Biochemist: The target is an SRPBCC family protein from Natrinema.

Target sequence: MTRHISETQVRHWLDDTAIRNVTPHTDEDTEFNFQVELSKLPVHVVKETEFGPIRIVGRSGFDTDRAQNLLRDDQRRSELLEYVGPMLAATPGFYTFLDEDGVSCQLREAETVQVEYRVYPDGASQQALMDGIMSIATSMRYVRNVVVAVAQSD

Starting minibinder: DERILRRELEYFLRKFDRFMREVRRRIARAGGGERRRLERLLRFGENFYESTKRELEAKIEKARREEQ

Predicted structure:
């Protein structure tokens, strides 16, 4: 059996990096699901199948009334994307807009943007995990700041 | 804690310095509206860079003091 990345190994890597707020979640649909917190930014480290990748996932919200009003205006929505898009496109991994039901959608309908980086078994290491967590946290911080800045320029 | 915050700061500075250099290269080759959009992005990026650097440095110092 070829198992490259166990829950125990990932927990050891997280502990070794001095991340303090590691919260395991019991989830029957995953091999493991950890929530970690980096500078108050929750990042999820999830493996869904035994031989699948580790998914490092963050979500940044457009769920305030101010943010939703911004998204309804064609010009302001375009402005938001002009700031968010280039940074997220330059980041390893990918992003997806999600509606209030967590289903993939267009920015106009988005409640969140989900940013994700995957660590595949053949590239797995403590460094790869940490680079992914840092990348996701940075992207979340950036998106949050863009939303605030665009909203304030009203 | 201080150790992980320093790693976060180092990663951020490296990633955003690289990103902003790329934006500057694109500005040098762009004209008209595209150039103006990229210049606005660069100014936002520079402000975000400095603000985030200050925030993380403050958190690092706080963590350092709490370890005493």
């Amino acid at each position: 059996m070829t198992r490259h990345i166990s829950e125990t190994q990932v927990r050891h890597w997280l502990d070794d990096t001095a991340i303090r707020n590691v919260t395991p979640h019991t989830d029957e649909d995953t091999e493991f699901n950890f929530q970690v917190e980096l500078s108050k930014l929750p990042v999820h480290v999830v493996k869904e199948t035994e031989f699948g990748p580790i998914r490092i996932v963050g979500r940044s919200g457009f769920d305030t009334d101010r943010a939703q009003n911004l998204l309804r205006d064609d010009q302001r929505r375009s402005e938001l994307l002009e700031y968010v898009g280039p940074m997220l496109a330059a980041t390893p991994g990918f992003y997806t807009f999600l509606d209030e039901d967590g289903v993939s959608c267009q920015l106009r309908e988005a409640e969140t943007v989900q940013v994700e980086y995957r660590v595949y078994p053949d590239g797995a290491s403590q460094q790869a995990l940490m680079d992914g967590i840092m990348s996701i946290a940075t992207s979340m911080r950036y998106v949050r700041n863009v939303v605030v800045a665009v909203a304030q320029s009203d | 804690d201080e150790r992980i915050l320093r790693r976060e700061l180092e990663y951020f500075l490296r990633k955003f310095d690289r990103f902003m250099r790329e934006v500057r290269r694109r500005i040098a080759r762009a004209g008209g509206g595209e150039r103006r959009r990229l210049e606005r992005l660069l100014r936002f990026g520079e402000n975000f860079y400095e603000s985030t650097k200050r925030e993380l440095e403050a958190k690092i110092e706080k963590a350092r003091r709490e370890e005493q």

Structural biologist: All structures and outcomes here are computed, not measured, so real binding may differ.

Biochemist: What does I4->L do in the binder's first helix?

Structural biologist: Predicted binding stays about the same, so isoleucine remains. Both side chains rest against target I19, and leucine trades M134 for L38. One hydrophobic contact seems to stand in for another.

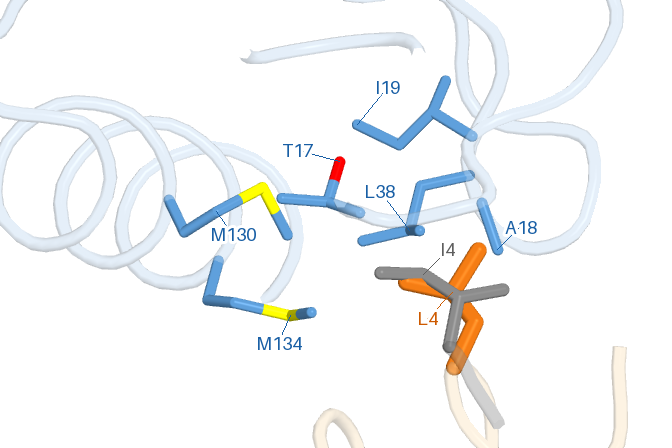
I4->L, with the old side chain gray, the new one orange, and target residues including I19, L38 and M134 blue. Each close-up shows one of several predicted models, with close polar atoms joined by dashes; some don't hold up in repeat predictions, and the text doesn't count them.

Biochemist: And F44->Y, in the second helix?

Structural biologist: The modelled interaction is essentially unchanged, and the change is not kept. Tyrosine preserves the packing against target Y83, Y142, N145, V146 and A149, adding hydrogen bonds to N145 and the V146 backbone. Those may only repay the cost of taking its hydroxyl out of water.

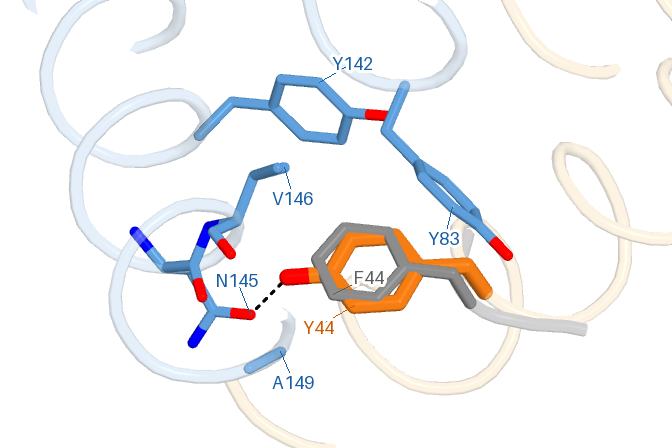
F44->Y with target Y83, Y142, N145, V146 and A149.

Biochemist: What happens with Y11->L?

Structural biologist: It is predicted to impair binding. This first-helix tyrosine lies against target M134 and S135 and hydrogen-bonds to the serine. Leucine touches D131 and M134 but cannot make that bond. New contacts appear elsewhere while the second helix loses some, so the cause may not be purely local.

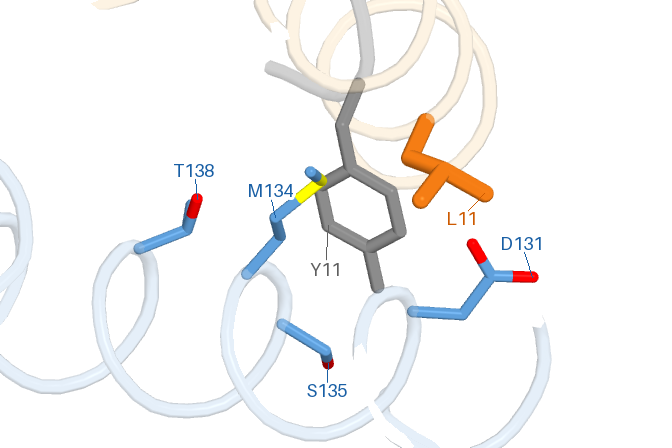
Y11->L with target D131, M134, S135 and T138.

Biochemist: How does I4->S fare?

Structural biologist: Computed binding goes down. Serine only grazes target A18 and I19, where isoleucine packs against I19 and M134, and binder R7 loses target M130. Since leucine is tolerated, the position probably needs hydrophobic bulk.

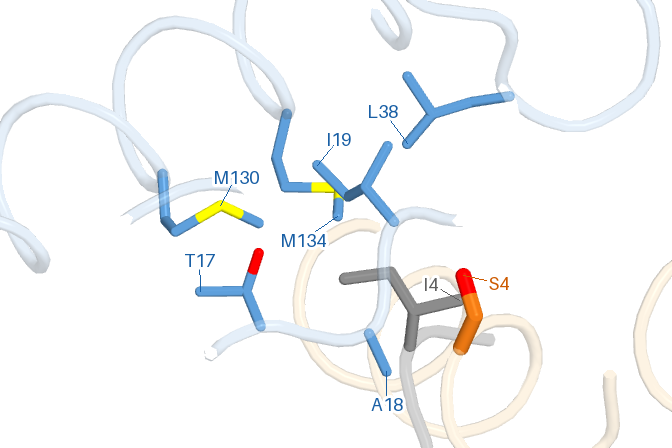
I4->S with target A18, I19 and M134.

Biochemist: What about F19->H, further along that helix?

Structural biologist: The modelled interaction gets much weaker. Phenylalanine covers target P86, M87 and A90, while histidine loses A90. A smaller, polar ring probably suits this nonpolar stretch of helix poorly.

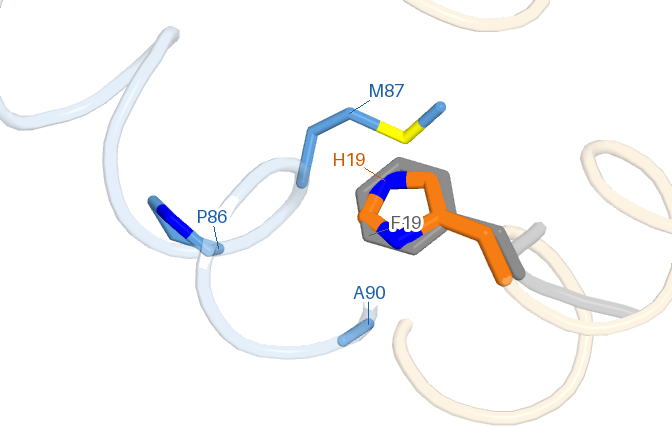
F19->H with target P86, M87 and A90.

Biochemist: And reversing a charge with R37->E?

Structural biologist: That is computed to be unfavorable. The second-helix arginine lies against target E82, and glutamate puts a negative charge beside that acid, so repulsion is a likely cause.

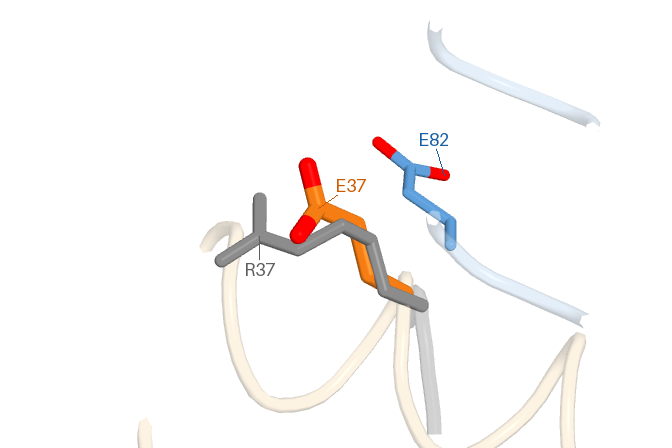
R37->E with target E82.

Biochemist: What does L41->M do, one turn along?

Structural biologist: Predicted binding is far weaker. Both residues contact target Y83 and P86, and binder R37 even gains a salt bridge to target E82, so the contacts don't explain the drop.

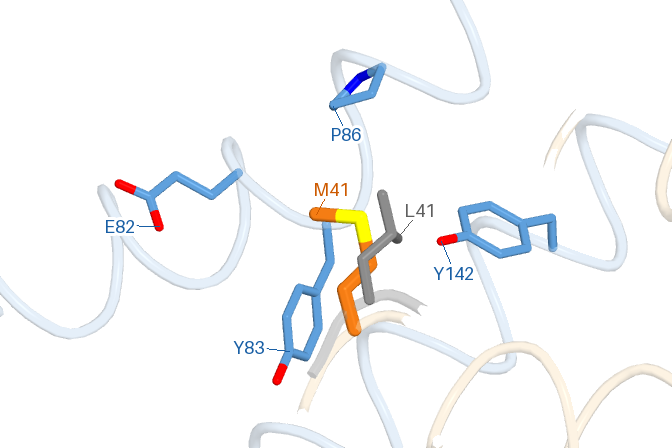
L41->M with target E82, Y83, P86 and Y142.

Biochemist: How about L5->Y?

Structural biologist: Computed binding hardly moves. Either side chain merely brushes target S39 from the first helix, so the ring appears to have little to engage. Leucine stays.

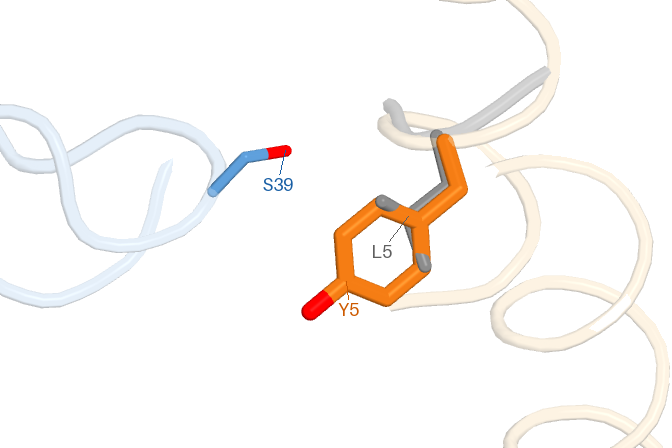
L5->Y with target S39.

Biochemist: And E55->N?

Structural biologist: The modelled interaction gets weaker, leaving the starting sequence as the working design. Glutamate forms a salt bridge from the second helix to target R141, whereas neutral asparagine finds no lasting partner. Binder T52 also loses R141, and binder R7 loses target M130. The missing charge pair plausibly matters most.

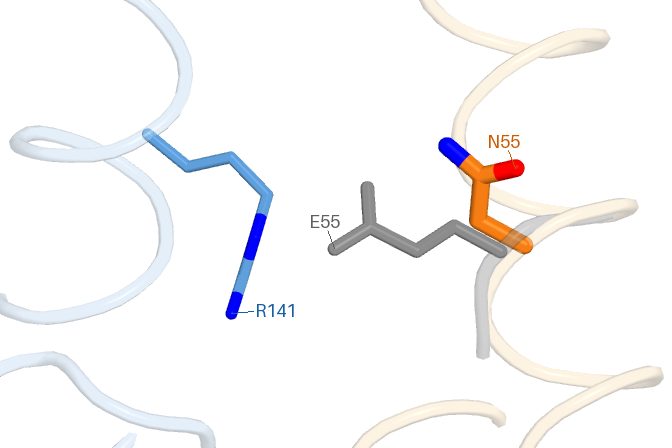
E55->N with target R141.

Biochemist: What comes of R7->Y?

Structural biologist: It is predicted to improve binding and enters the working design. Arginine leans on target M130 from the first helix. Tyrosine keeps that contact, adds M134, and hydrogen-bonds to Q127 and D131. A ring with a polar tip seems well matched to methionines bordered by polar groups.

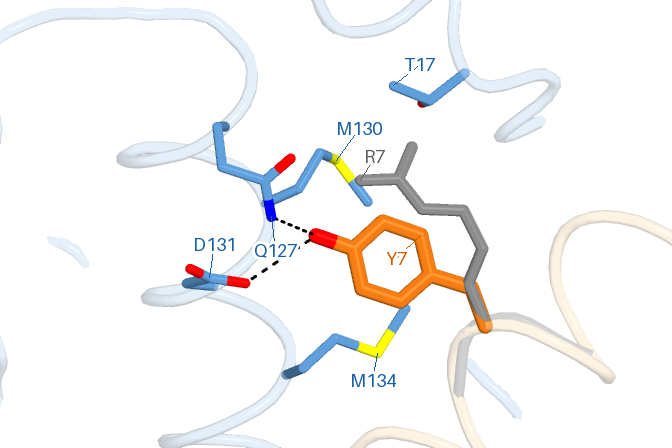
R7->Y with target Q127, M130, D131 and M134.

Biochemist: What does L56->F do on that background?

Structural biologist: Predicted binding is about level, so leucine stays. Late in the second helix, it skims target S39 and R141. Phenylalanine settles against R141, but binder E8 loses its salt bridge to that arginine, which may cancel the gain.

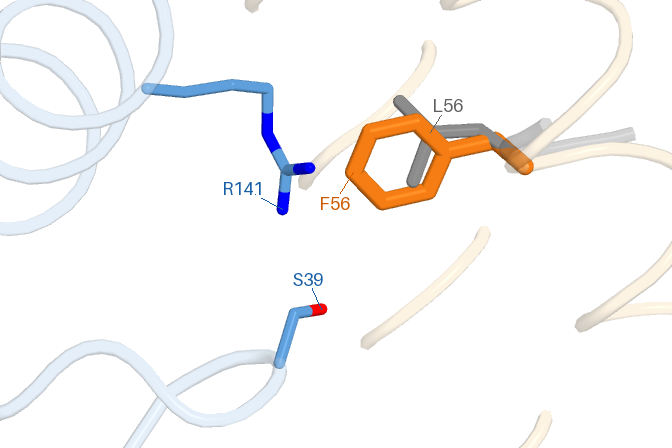
L56->F with target S39 and R141.

Biochemist: And F44->L?

Structural biologist: Computed binding goes down in this variant. Leucine still reaches target Y83, Y142, V146 and A149 but loses N145, and binder R37 and R40 lose their contacts with target E82. With tyrosine tolerated here, this broad patch seems to prefer an aromatic ring.

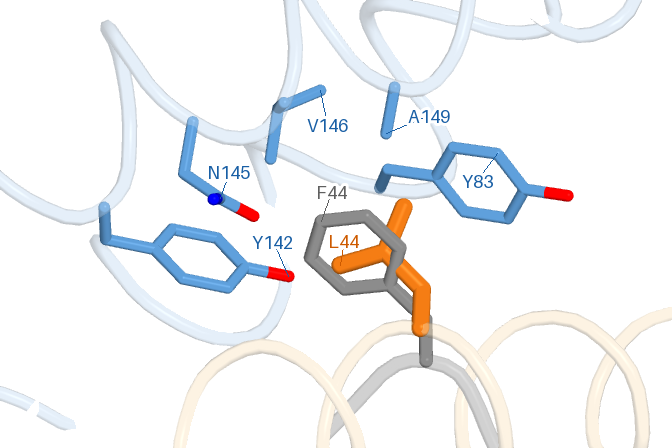
F44->L with target Y83, Y142, N145, V146 and A149.

Biochemist: What about K15->F, in the first helix?

Structural biologist: The modelled interaction gets stronger, and F15 is carried forward with Y7. Lysine hydrogen-bonds to target T91 in the starting complex, but by this stage it only grazes P92. Phenylalanine packs against target M87, A90 and T91, probably extending the hydrophobic cluster of binder F16 and F19. The gain comes despite Y7 losing its hydrogen bond to target Q127.

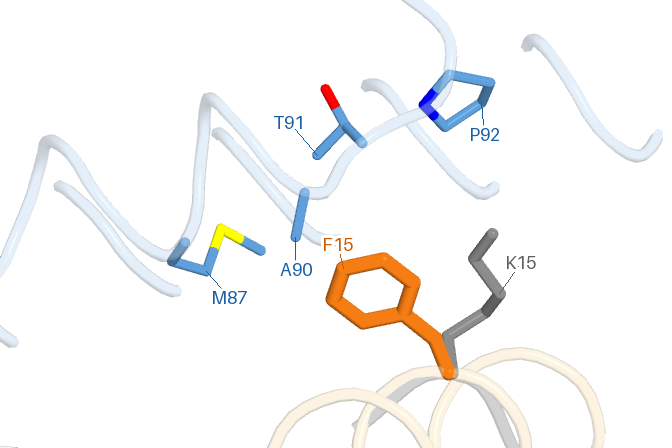
K15->F with target M87, A90, T91 and P92.

Biochemist: How does I4->L behave with those changes in place?

Structural biologist: Again it makes no clear difference to predicted binding, and isoleucine is retained. This time both residues contact target I19 and M134, supporting the idea that either branched hydrophobic side chain serves.

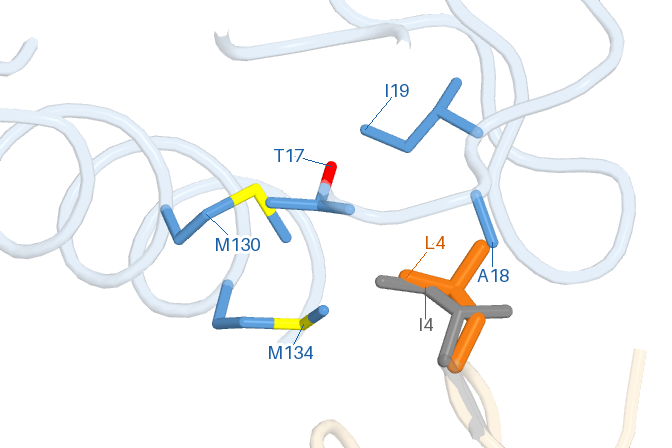
I4->L with target I19, M130 and M134.

Biochemist: And G45->V?

Structural biologist: That is computed to be favorable, so V45 joins the working design. Glycine has no consistent contact with the target, while valine reaches its Y142. It probably fills a gap, and replacing flexible glycine may also steady the second helix.

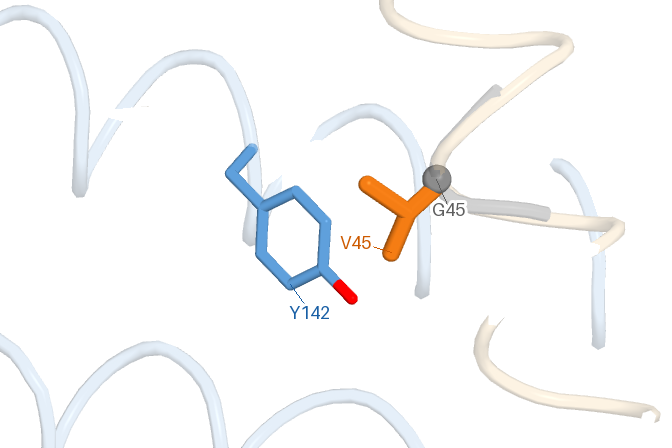
G45->V with target Y142.

Biochemist: What happens with L56->D?

Structural biologist: Computed binding holds about steady, and the change is left out. Aspartate turns a glancing contact with target R141 into a salt bridge, but binder E8 loses its own bridge to R141 and T52 loses its packing there. The arginine appears simply to swap partners.

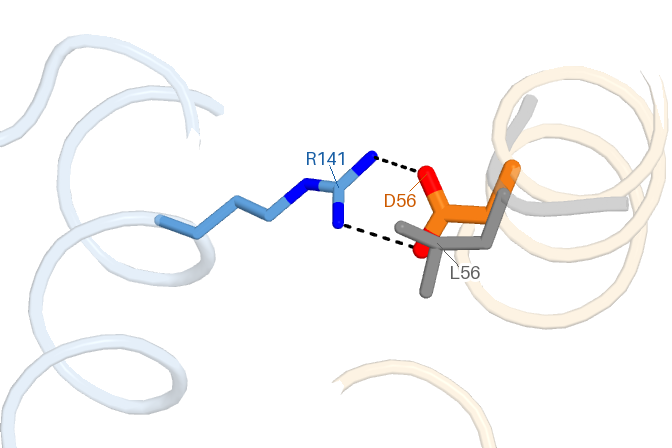
L56->D with target R141.

Biochemist: And D1->M, at the binder's amino terminus?

Structural biologist: The modelled interaction is much the same, so aspartate stays. It lightly touches target A18, whereas methionine lies against target R20. A contact from a potentially mobile chain end may count for little.

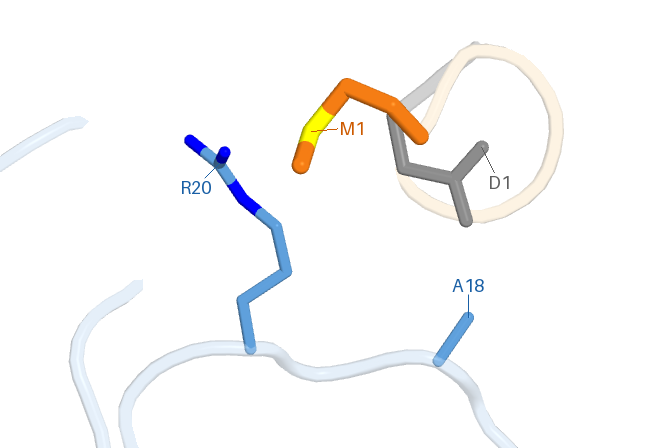
D1->M with target A18 and R20.

Biochemist: What does F48->N do?

Structural biologist: Predicted binding is roughly unchanged, and the variant is not adopted. The second-helix ring rests on target R141, Y142 and N145. Asparagine gives up that packing for a hydrogen bond to N145. Either the bond compensates, or the ring contributes less than its contacts suggest.

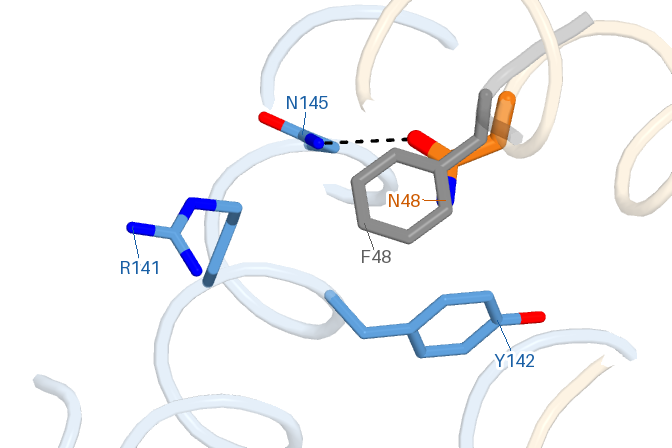
F48->N with target R141, Y142 and N145.

Biochemist: Which design comes out best overall?

Structural biologist: The one carrying R7->Y + K15->F + G45->V. Its predicted binding is far stronger than the starting design's, and its interface is modelled with confidence.

Final sequence: DERILRYELEYFLRFFDRFMREVRRRIARAGGGERRRLERLLRFVENFYESTKRELEAKIEKARREEQ

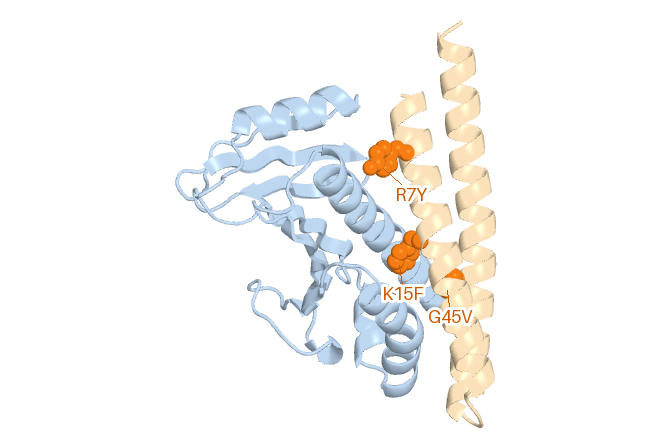
The whole final complex, with the target pale blue, the binder pale orange, and the side chains from R7->Y + K15->F + G45->V as orange spheres.

Biochemist: So what does this target want from a binder?

Structural biologist: The predictions favor a largely hydrophobic, aromatic face. On the binder's first helix, that means isoleucine or leucine at 4 against target I19, and tyrosines at 7 and 11, which pack around target M134 and hydrogen-bond to D131 and S135. Phenylalanines at 15 and 19 cover the patch around target M87 and A90. Binder F16 and E8 also make contacts, but no variant tests them.

On the second helix, they favor leucine at 41 against target Y83 and P86, phenylalanine or tyrosine at 44, and valine over glycine at 45 beside target Y142. Opposite charges flank this core, with binder R37 near target E82 and binder E55 paired with target R141.

The changes to avoid, as modelled, are above all histidine at 19 and methionine at 41, followed by serine at 4, leucine at 11 or 44, glutamate at 37 and asparagine at 55. Positions 1, 5, 48 and 56 accept the changes tried without a predicted gain, so a new contact alone is no promise of a better design.